Interviewer: The target is a dienelactone hydrolase domain-containing protein from the Terrabacteria group: MQHTAKVAVMGYCMGGALTVLAAVHVSELDAAVCWYGVPPEAAGDTSTIAIPFQGHFALNDAFFPIDQADALEAKLEAGNVTYECYRYEAQHAFGNENNDIYDPVATQQAWERSLAFLSTHLLANPTANP

The starting nanobody, numbered sequentially along its chain, is: QVKLEESGGGSVQTGGSLRLTCAASGRTSDLSFMGWFRQAPGKEREFVSGILLLFGITGYADSVKGRFTISRDNAKNTVDLQMNSLKPEDTAIYYCAADEDDDGYDSYDYIAYWGQGTQVTVSS

Modelled complex:
């Protein structure tokens, strides 16, 4: 067997911020997907991320202003990280269907992109295909 | 359980300032969010400002940016909202809010606990 099962991490809000940090600090991960969270720059150097990373950010985010996502993307670019960063005309927690902020269009797009990304980077598992 | 108690509301003229305080008591160690919402007559409750407690990340609604400042005293489990340059449209009942989310990434209902609210009235 040349391949083992691949592992990804995915998170939202503070969990998204923690997902970015996991991508920096946890060498056992194979991919990371972050929704609307950015950790403080002092918590880790995101240019050192060595796994595929996908981010989904809200243009009108009251907690994570979009310039933080811009700074994160600049770090990923500087580190030659394999990454995708998407921006949505939406607010923080746009994926929370129990909130007036919920944006079903942005959520559907982000979810489809998350699934496609994970399929691409986790399909090397010879015993599993999803 | 967590209890939230607001104080500091009142009446001021346009351009004035008020400072709201929210004190949290009970099982506060699991809180991940504290903040403020407001509800004006005939309108829906809206986010004003909050703190994501893990890294102390503050957030503000666009309508209050630059005028309101949120701060936290971890030792006392209190969150203050300093409201400057108040406008008549800031008139509302202000509610303290807290969310006791676990470390999970699946909670989209970020408001588990509410205070009773404190009235802020800004006259022209």
């Amino acid at each position: 067997m040349q391949h083992t099962a691949k592992v990804a991490v995915m998170g939202y809000c503070m969990g998204g911020a923690l997902t970015v940090l996991a991508a920096v600090h946890v060498s056992e991960l194979d991919a990371a997907v972050c929704w609307y969270g950015v950790p403080p720059e002092a918590a880790g150097d995101t240019s050192t991320i060595a796994i595929p990373f996908q981010g989904h950010f809200a243009l009108n985010d009251a907690f994570f202003p979009i310039d933080q996502a811009d700074a994160l993307e600049a770090k990923l670019e500087a580190g030659n990280v394999t990454y995708e960063c998407y921006r949505y005309e939406a607010q923080h927690a746009f994926g929370n269907e129990n909130n007036d902020i919920y944006d079903p269009v942005a959520t559907q797009q982000a979810w489809e992109r998350s699934l496609a990304f994970l399929s691409t980077h986790l399909l090397a598992n010879p015993t599993a295909n999803p | 359980q967590v209890k939230l108690e607001e104080s500091g509301g009142g009446s001021v003229q346009t351009g004035g300032s008020l400072r709201l305080t929210c004190a949290a008591s009970g099982r506060t160690s699991d809180l991940s969010f504290m903040g403020w919402f407001r509800q004006a007559p005939g309108k829906e409750r809206e986010f004003v400002s909050g703190i994501l407690l893990l890294f102390g990340i503050t957030g503000y609604a666009d309508s209050v940016k630059g005028r309101f400042t949120i701060s936290r005293d971890n030792a006392k489990n209190t969150v203050d909202l300093q409201m400057n340059s108040l406008k008549p449209e800031d008139t509302a009942i202000y509610y303290c809010a807290a969310d006791e989310d676990d470390d999970g990434y699946d909670s989209y209902d970020y408001i588990a606990y509410w205070g009773q609210g404190t009235q802020v009235t800004v006259s022209s």

Designer: Every structure and binding outcome here comes from computation rather than experiment.

Interviewer: Does binding get worse or better with Phe33→Gln in the binder's CDR1?

Designer: Far worse, the prediction says. Phe33 rests against the target's Phe63, and with glutamine no reliable pose emerges. A polar amide is probably a poor substitute for that ring-to-ring contact. The starting design remains the template, the best so far.

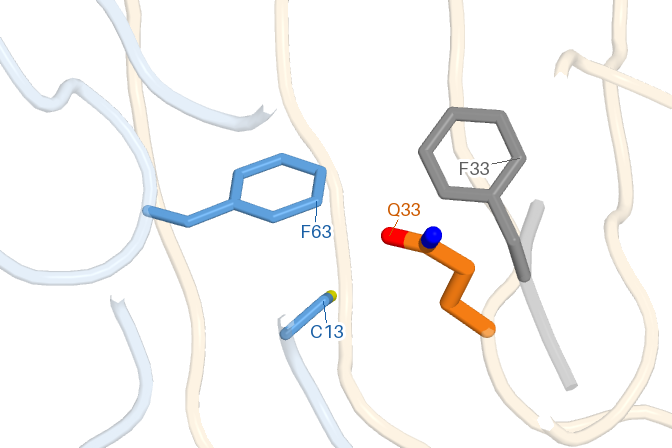
Phe33→Gln near target Cys13 and Phe63, with the old side chain gray, the new one orange and target residues blue. Throughout, dashed lines are the polar contacts of just the one model drawn; a bond that most other predictions lack is treated as absent in the text.

Interviewer: Would you expect Asp30→Gly in CDR1, with Asp103→Glu and Tyr110→Arg in CDR3, to help engagement?

Designer: Yes, they should help. Asp103 has no stable contact, whereas the longer glutamate reaches the target's Cys13 and Ala93 and hydrogen-bonds to its Tyr36 and Asn96. Position 110 shifts from target Asn99 to Asn98, and position 30 makes no lasting contact either way. The binder's Asp102 also gains a hydrogen bond to the backbone of target Met14, and its Phe55 meets target Ala17. Glutamate is a plausible contributor, but the three changes arrive together, and all enter the template.

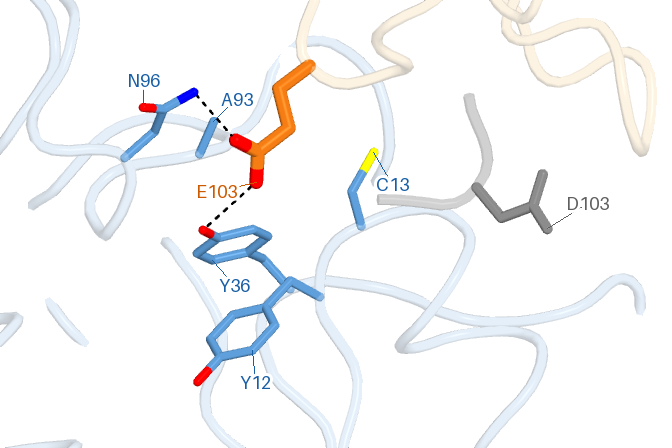
Asp103→Glu among target Cys13, Tyr36, Ala93 and Asn96, with the old binder laid onto the new pose.

Interviewer: What is the expected outcome of Asp101→Leu with Tyr105→Leu, both in CDR3?

Designer: Probably much weaker binding, so neither is kept. The binder's Asp101 only grazes target Asn96, while Tyr105 lies against the target's Phe63, His92 and Ile101. The variant has no dependable pose. Losing the broad ring may be responsible, though either change could contribute.

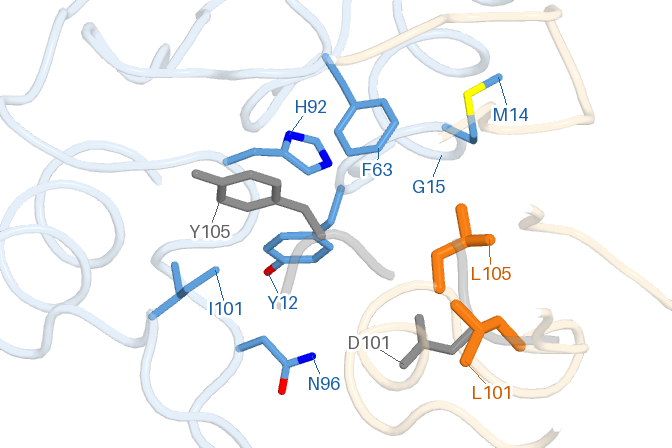
Tyr105→Leu and Asp101→Leu near target Phe63, His92, Asn96 and Ile101, with the variant laid onto the earlier pose.

Interviewer: Does pairing Tyr105→Leu with Ser107→Leu compromise binding relative to the template?

Designer: Yes, severely, according to the prediction, and again the pose is uncertain. Ser107 sits against target Asp100, a charged neighbour unlikely to welcome leucine. Suspicion falls on Tyr105→Leu, shared with the previous round, but it is not isolated. The template stays.

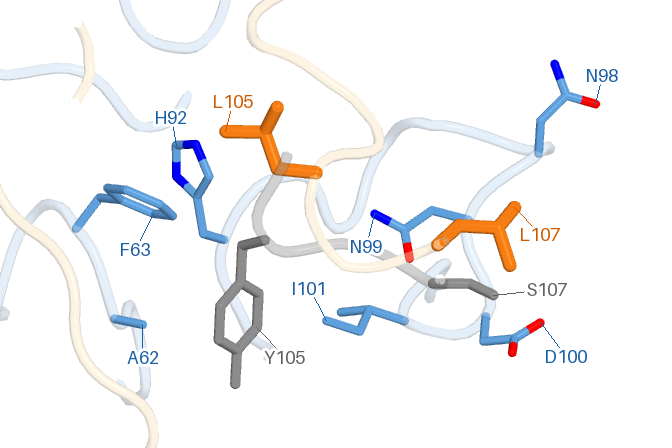
Tyr105→Leu and Ser107→Leu near target Phe63, His92, Asp100 and Ile101.

Interviewer: Does Arg110→Leu alone push affinity up or down?

Designer: Neither, in the model. Leucine keeps arginine's contact with target Asn98 and adds Asn99, while the binder's Glu103 loses its hydrogen bond to target Asn96. A positive charge seems unnecessary here, though the template retains arginine.

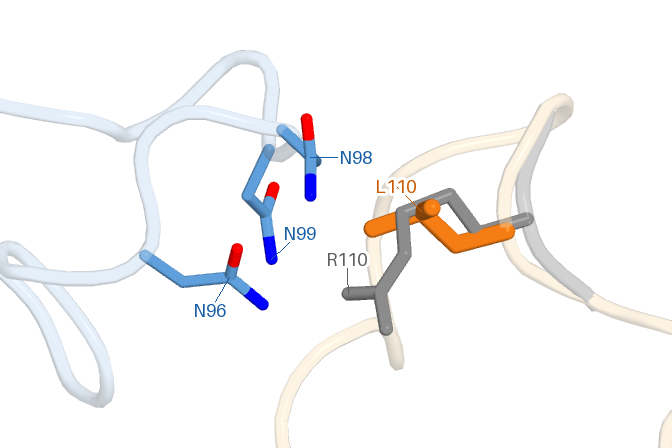
Arg110→Leu beside target Asn96, Asn98 and Asn99.

Interviewer: Is binding worse or better with Leu52→Phe in CDR2?

Designer: Most likely neither. Leucine touches the target's Met14, Phe63 and Phe64. Phenylalanine trades Phe64 for Cys13, and neighbouring contacts slip, including the binder's Ile57 against target Phe63. The larger ring seems to rearrange the hydrophobic packing without improving it, so leucine stays.

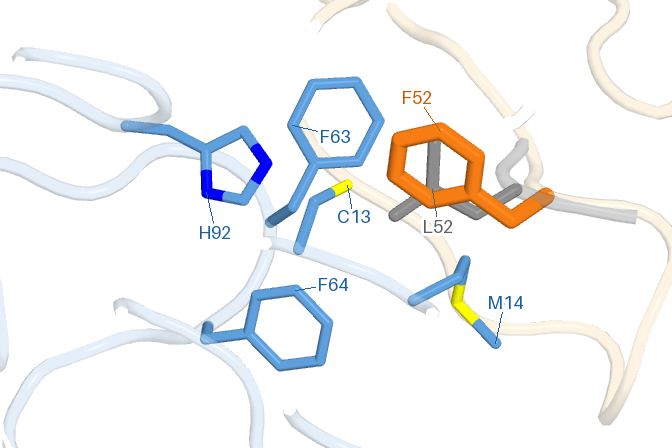
Leu52→Phe among target Cys13, Met14, Phe63 and Phe64.

Interviewer: Should Leu54→Phe with Ile57→Met, also in CDR2, help the binder engage?

Designer: No, predicted engagement is about the same. Position 54 covers the target's Met14 and Leu18 with either residue. Methionine at 57 keeps target Phe64 but leaves Met14 and Phe63 for Pro39 and Pro40. One set of nonpolar contacts apparently substitutes for another, and neither change is adopted.

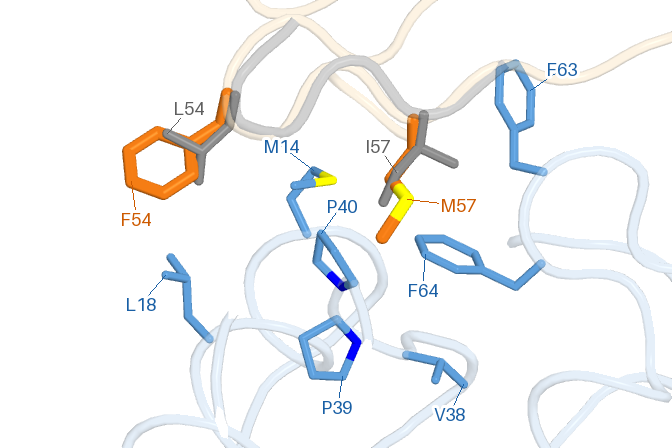
Ile57→Met and Leu54→Phe near target Met14, Leu18, Pro39, Pro40 and Phe64.

Interviewer: What outcome do you expect from Glu103→Leu?

Designer: Probably diminished binding. Leucine cannot make glutamate's hydrogen bonds to the target's Tyr36 and Asn96. It also leaves Cys13 and Ala93, touching only target Phe63. Since aspartate makes no stable contact here, the site seems to reward both reach and a polar tip. Glutamate stays.

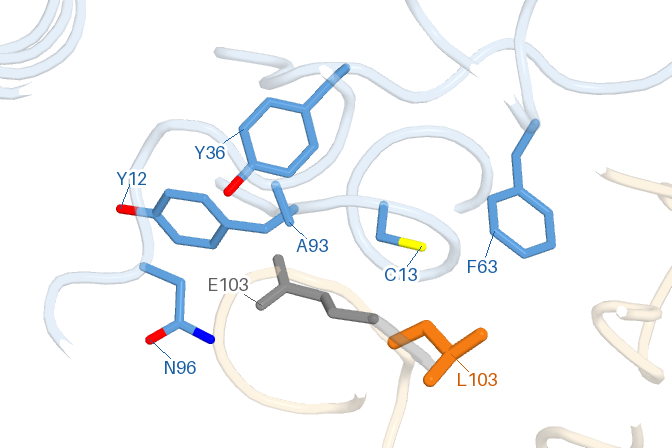
Glu103→Leu near target Cys13, Tyr36, Phe63, Ala93 and Asn96.

Interviewer: Does Phe55→Leu in CDR2 compromise binding?

Designer: No, it is predicted to match the template. Phenylalanine spans the target's Met14, Ala17, Leu18, Leu21 and Pro40, a largely helical, nonpolar patch. Leucine holds only Met14 and Leu18, which suggests that covering those is enough. With no gain, phenylalanine remains.

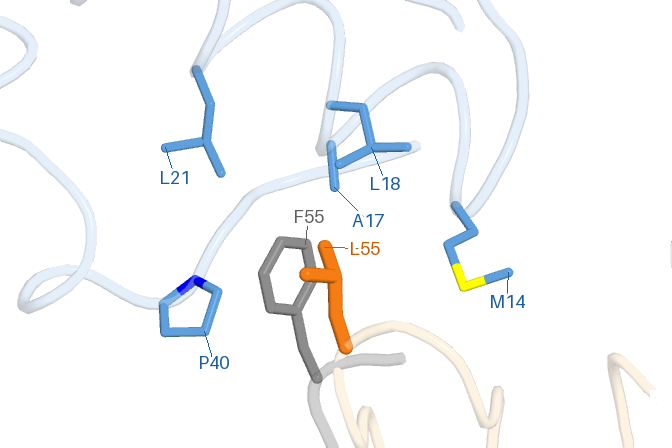
Phe55→Leu against target Met14, Ala17, Leu18, Leu21 and Pro40.

Interviewer: What's your view of Ile57→Tyr, Ser107→Asn and Arg110→Leu together: affinity up or down?

Designer: Neither direction, by prediction. Tyr57 leaves the target's Met14 and Phe63, lies against Pro40 and Phe64, and hydrogen-bonds to the backbone of Val38 and Pro39. Asn107 swaps contact with target Asp100 for a bond to the Asn98 backbone, and Leu110 still touches Asn98. CDR3 gains further backbone bonds, but the binder's framework Tyr60 loses its bond to target Ala62, and its Asp106 nears the like-charged target Asp100. Gains and losses may cancel, and the template is unchanged.

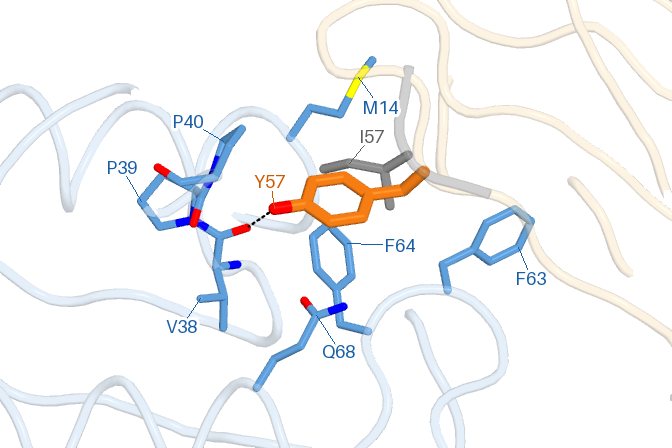
Ile57→Tyr near target Val38, Pro39, Pro40 and Phe64.

Interviewer: Can you tell me whether Tyr105→Gln makes binding worse or better?

Designer: Worse, most likely. Glutamine keeps no lasting hold on the target, where tyrosine meets Phe63, His92 and Ile101. A flexible amide presumably cannot replace a flat ring against those side chains, so it is dropped.

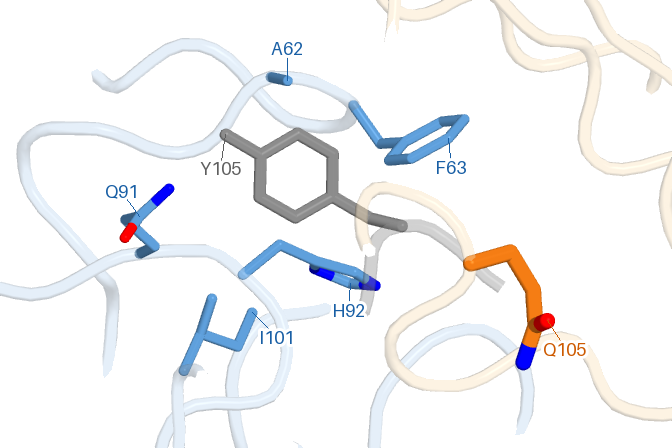
Tyr105→Gln near target Phe63, His92 and Ile101.

Interviewer: Would you expect Tyr105→Trp to help?

Designer: Yes, it should. Tryptophan keeps the target's Phe63 and His92, trades Ile101 for Gln91, and hydrogen-bonds to the His92 backbone. Next door, the binder's Asp106 bonds to the backbone of target Asp100 and Ile101, despite approaching Asp100's negative charge. A wider ring with a hydrogen-bond donor appears to suit this loop, and Trp105 joins the template.

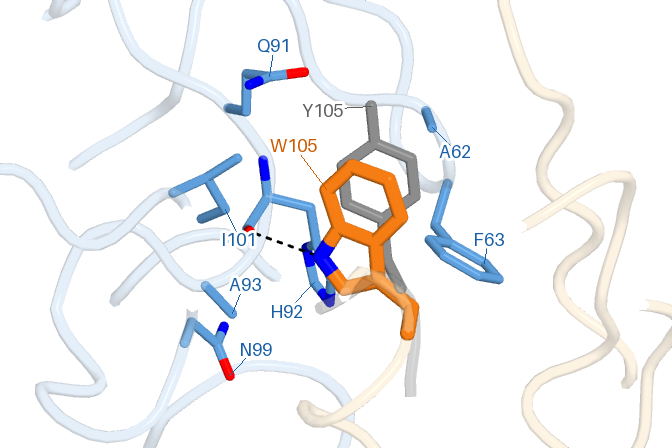
Tyr105→Trp among target Phe63, Gln91, His92 and Ile101.

Interviewer: What is the expected outcome of Ile57→Thr?

Designer: Probably improved binding. Threonine keeps the target's Phe63 and Phe64 but gives up Met14, while the binder's Ser107 gains a hydrogen bond to target Asp100. Its smaller, still branched side chain may let the binder settle differently, though the local contacts don't explain the gain. It is carried forward.

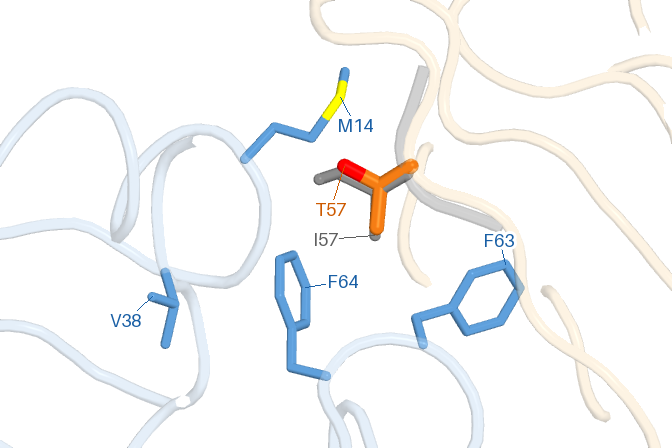
Ile57→Thr near target Met14, Phe63 and Phe64.

Interviewer: Do Phe55→Asp, Asp101→Glu and Arg110→Glu together compromise binding?

Designer: Yes, heavily, in the prediction, leaving no trustworthy pose. Aspartate would bring charge to the nonpolar target patch around Leu18, Leu21 and Pro40, where both phenylalanine and leucine are tolerated. Arg110, now hydrogen-bonded to target Asn99, has its charge reversed, and the binder's Asp101 has only that slight brush with target Asn96. I suspect position 55 most, but cannot separate the three. None is kept.

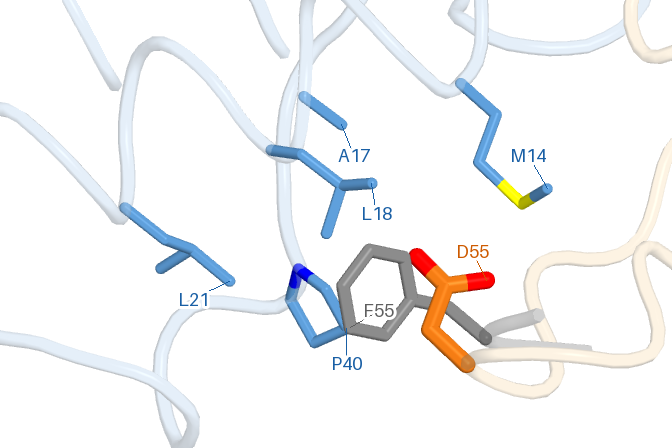
Phe55→Asp near target Ala17, Leu18, Leu21 and Pro40.

Interviewer: Do Gly56→Ser in CDR2 and Tyr108→Val in CDR3 push affinity up or down?

Designer: Up, as modelled. Neither position has a steady target contact before or after. The binder's Trp105 picks up target Ile101, while its Ser107 loses the bond to the target Asp100 side chain. Loop shape may be involved, but the contacts offer no clear explanation. Both changes enter the template.

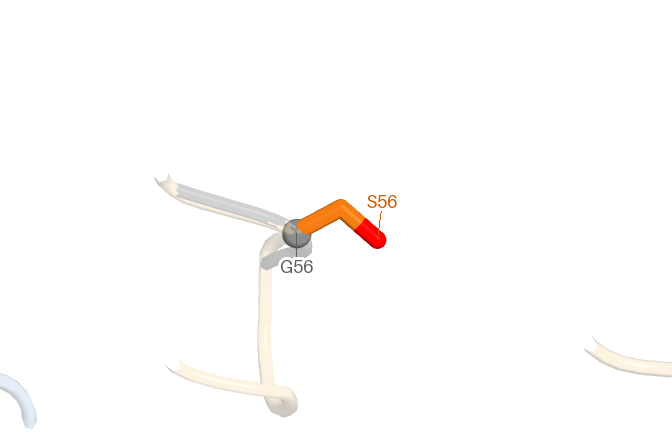
Gly56→Ser, with no target residue close enough to be drawn.

Interviewer: Does binding get worse or better with Leu54→Met?

Designer: Most likely neither. Methionine lies against the target's Met14 and Leu18, just as leucine and phenylalanine do. The position seems to accept varied hydrophobic shapes, and leucine stays.

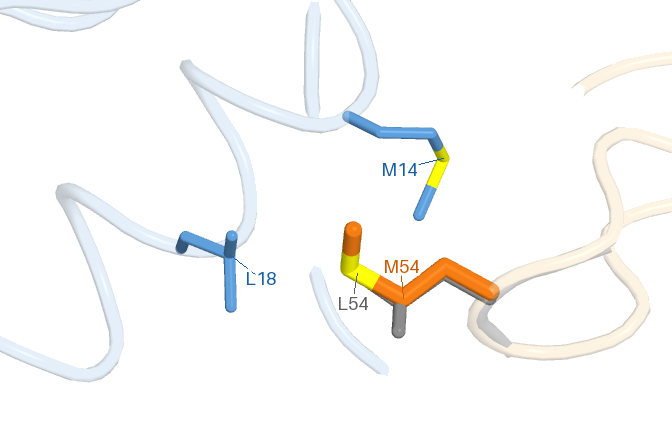
Leu54→Met beside target Met14 and Leu18.

Interviewer: Which design comes out best overall?

Designer: The one carrying Asp30→Gly, Gly56→Ser, Ile57→Thr, Asp103→Glu, Tyr105→Trp, Tyr108→Val and Tyr110→Arg. It is predicted to bind far better than the start, with a confidently modelled interface: QVKLEESGGGSVQTGGSLRLTCAASGRTSGLSFMGWFRQAPGKEREFVSGILLLFSTTGYADSVKGRFTISRDNAKNTVDLQMNSLKPEDTAIYYCAADEDDEGWDSVDRIAYWGQGTQVTVSS

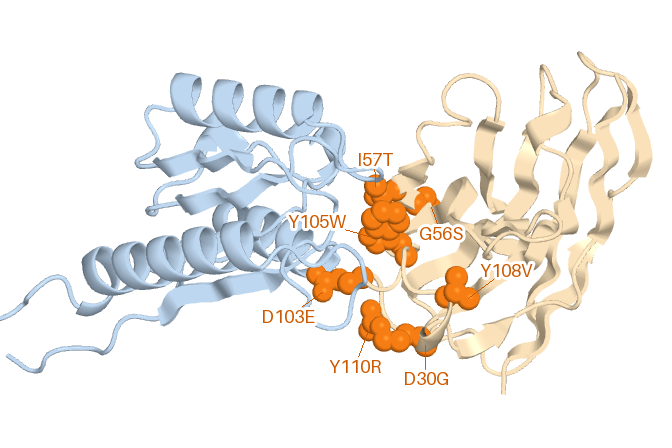
The final complex, with the target pale blue, the binder pale orange and side chains that differ from the start as orange spheres.

Interviewer: What does this target want from a binder?

Designer: The predictions favor aromatic cover for the target's Phe63, supplied by the binder's Phe33, framework Phe47 and Trp105, the last also bonding to the target's His92 backbone. They favor glutamate at binder position 103, reaching target Tyr36 and Asn96. Binder positions 52, 54 and 55 suit hydrophobic side chains around target Met14 and Leu18, with no evident reward for extra bulk, and 57 does best with threonine.

Hydrogen bonds complete the modelled interface, from the binder's Tyr60 to target Ala62, its Asp102 to target Met14, and its Asp106, Ser107 and Arg110 to the target loop from Asn98 to Ile101, although leucine also serves at 110. The predictions argue against losing the rings at 33 or 105, against leucine at 103 and, less certainly, against a negative charge at 55.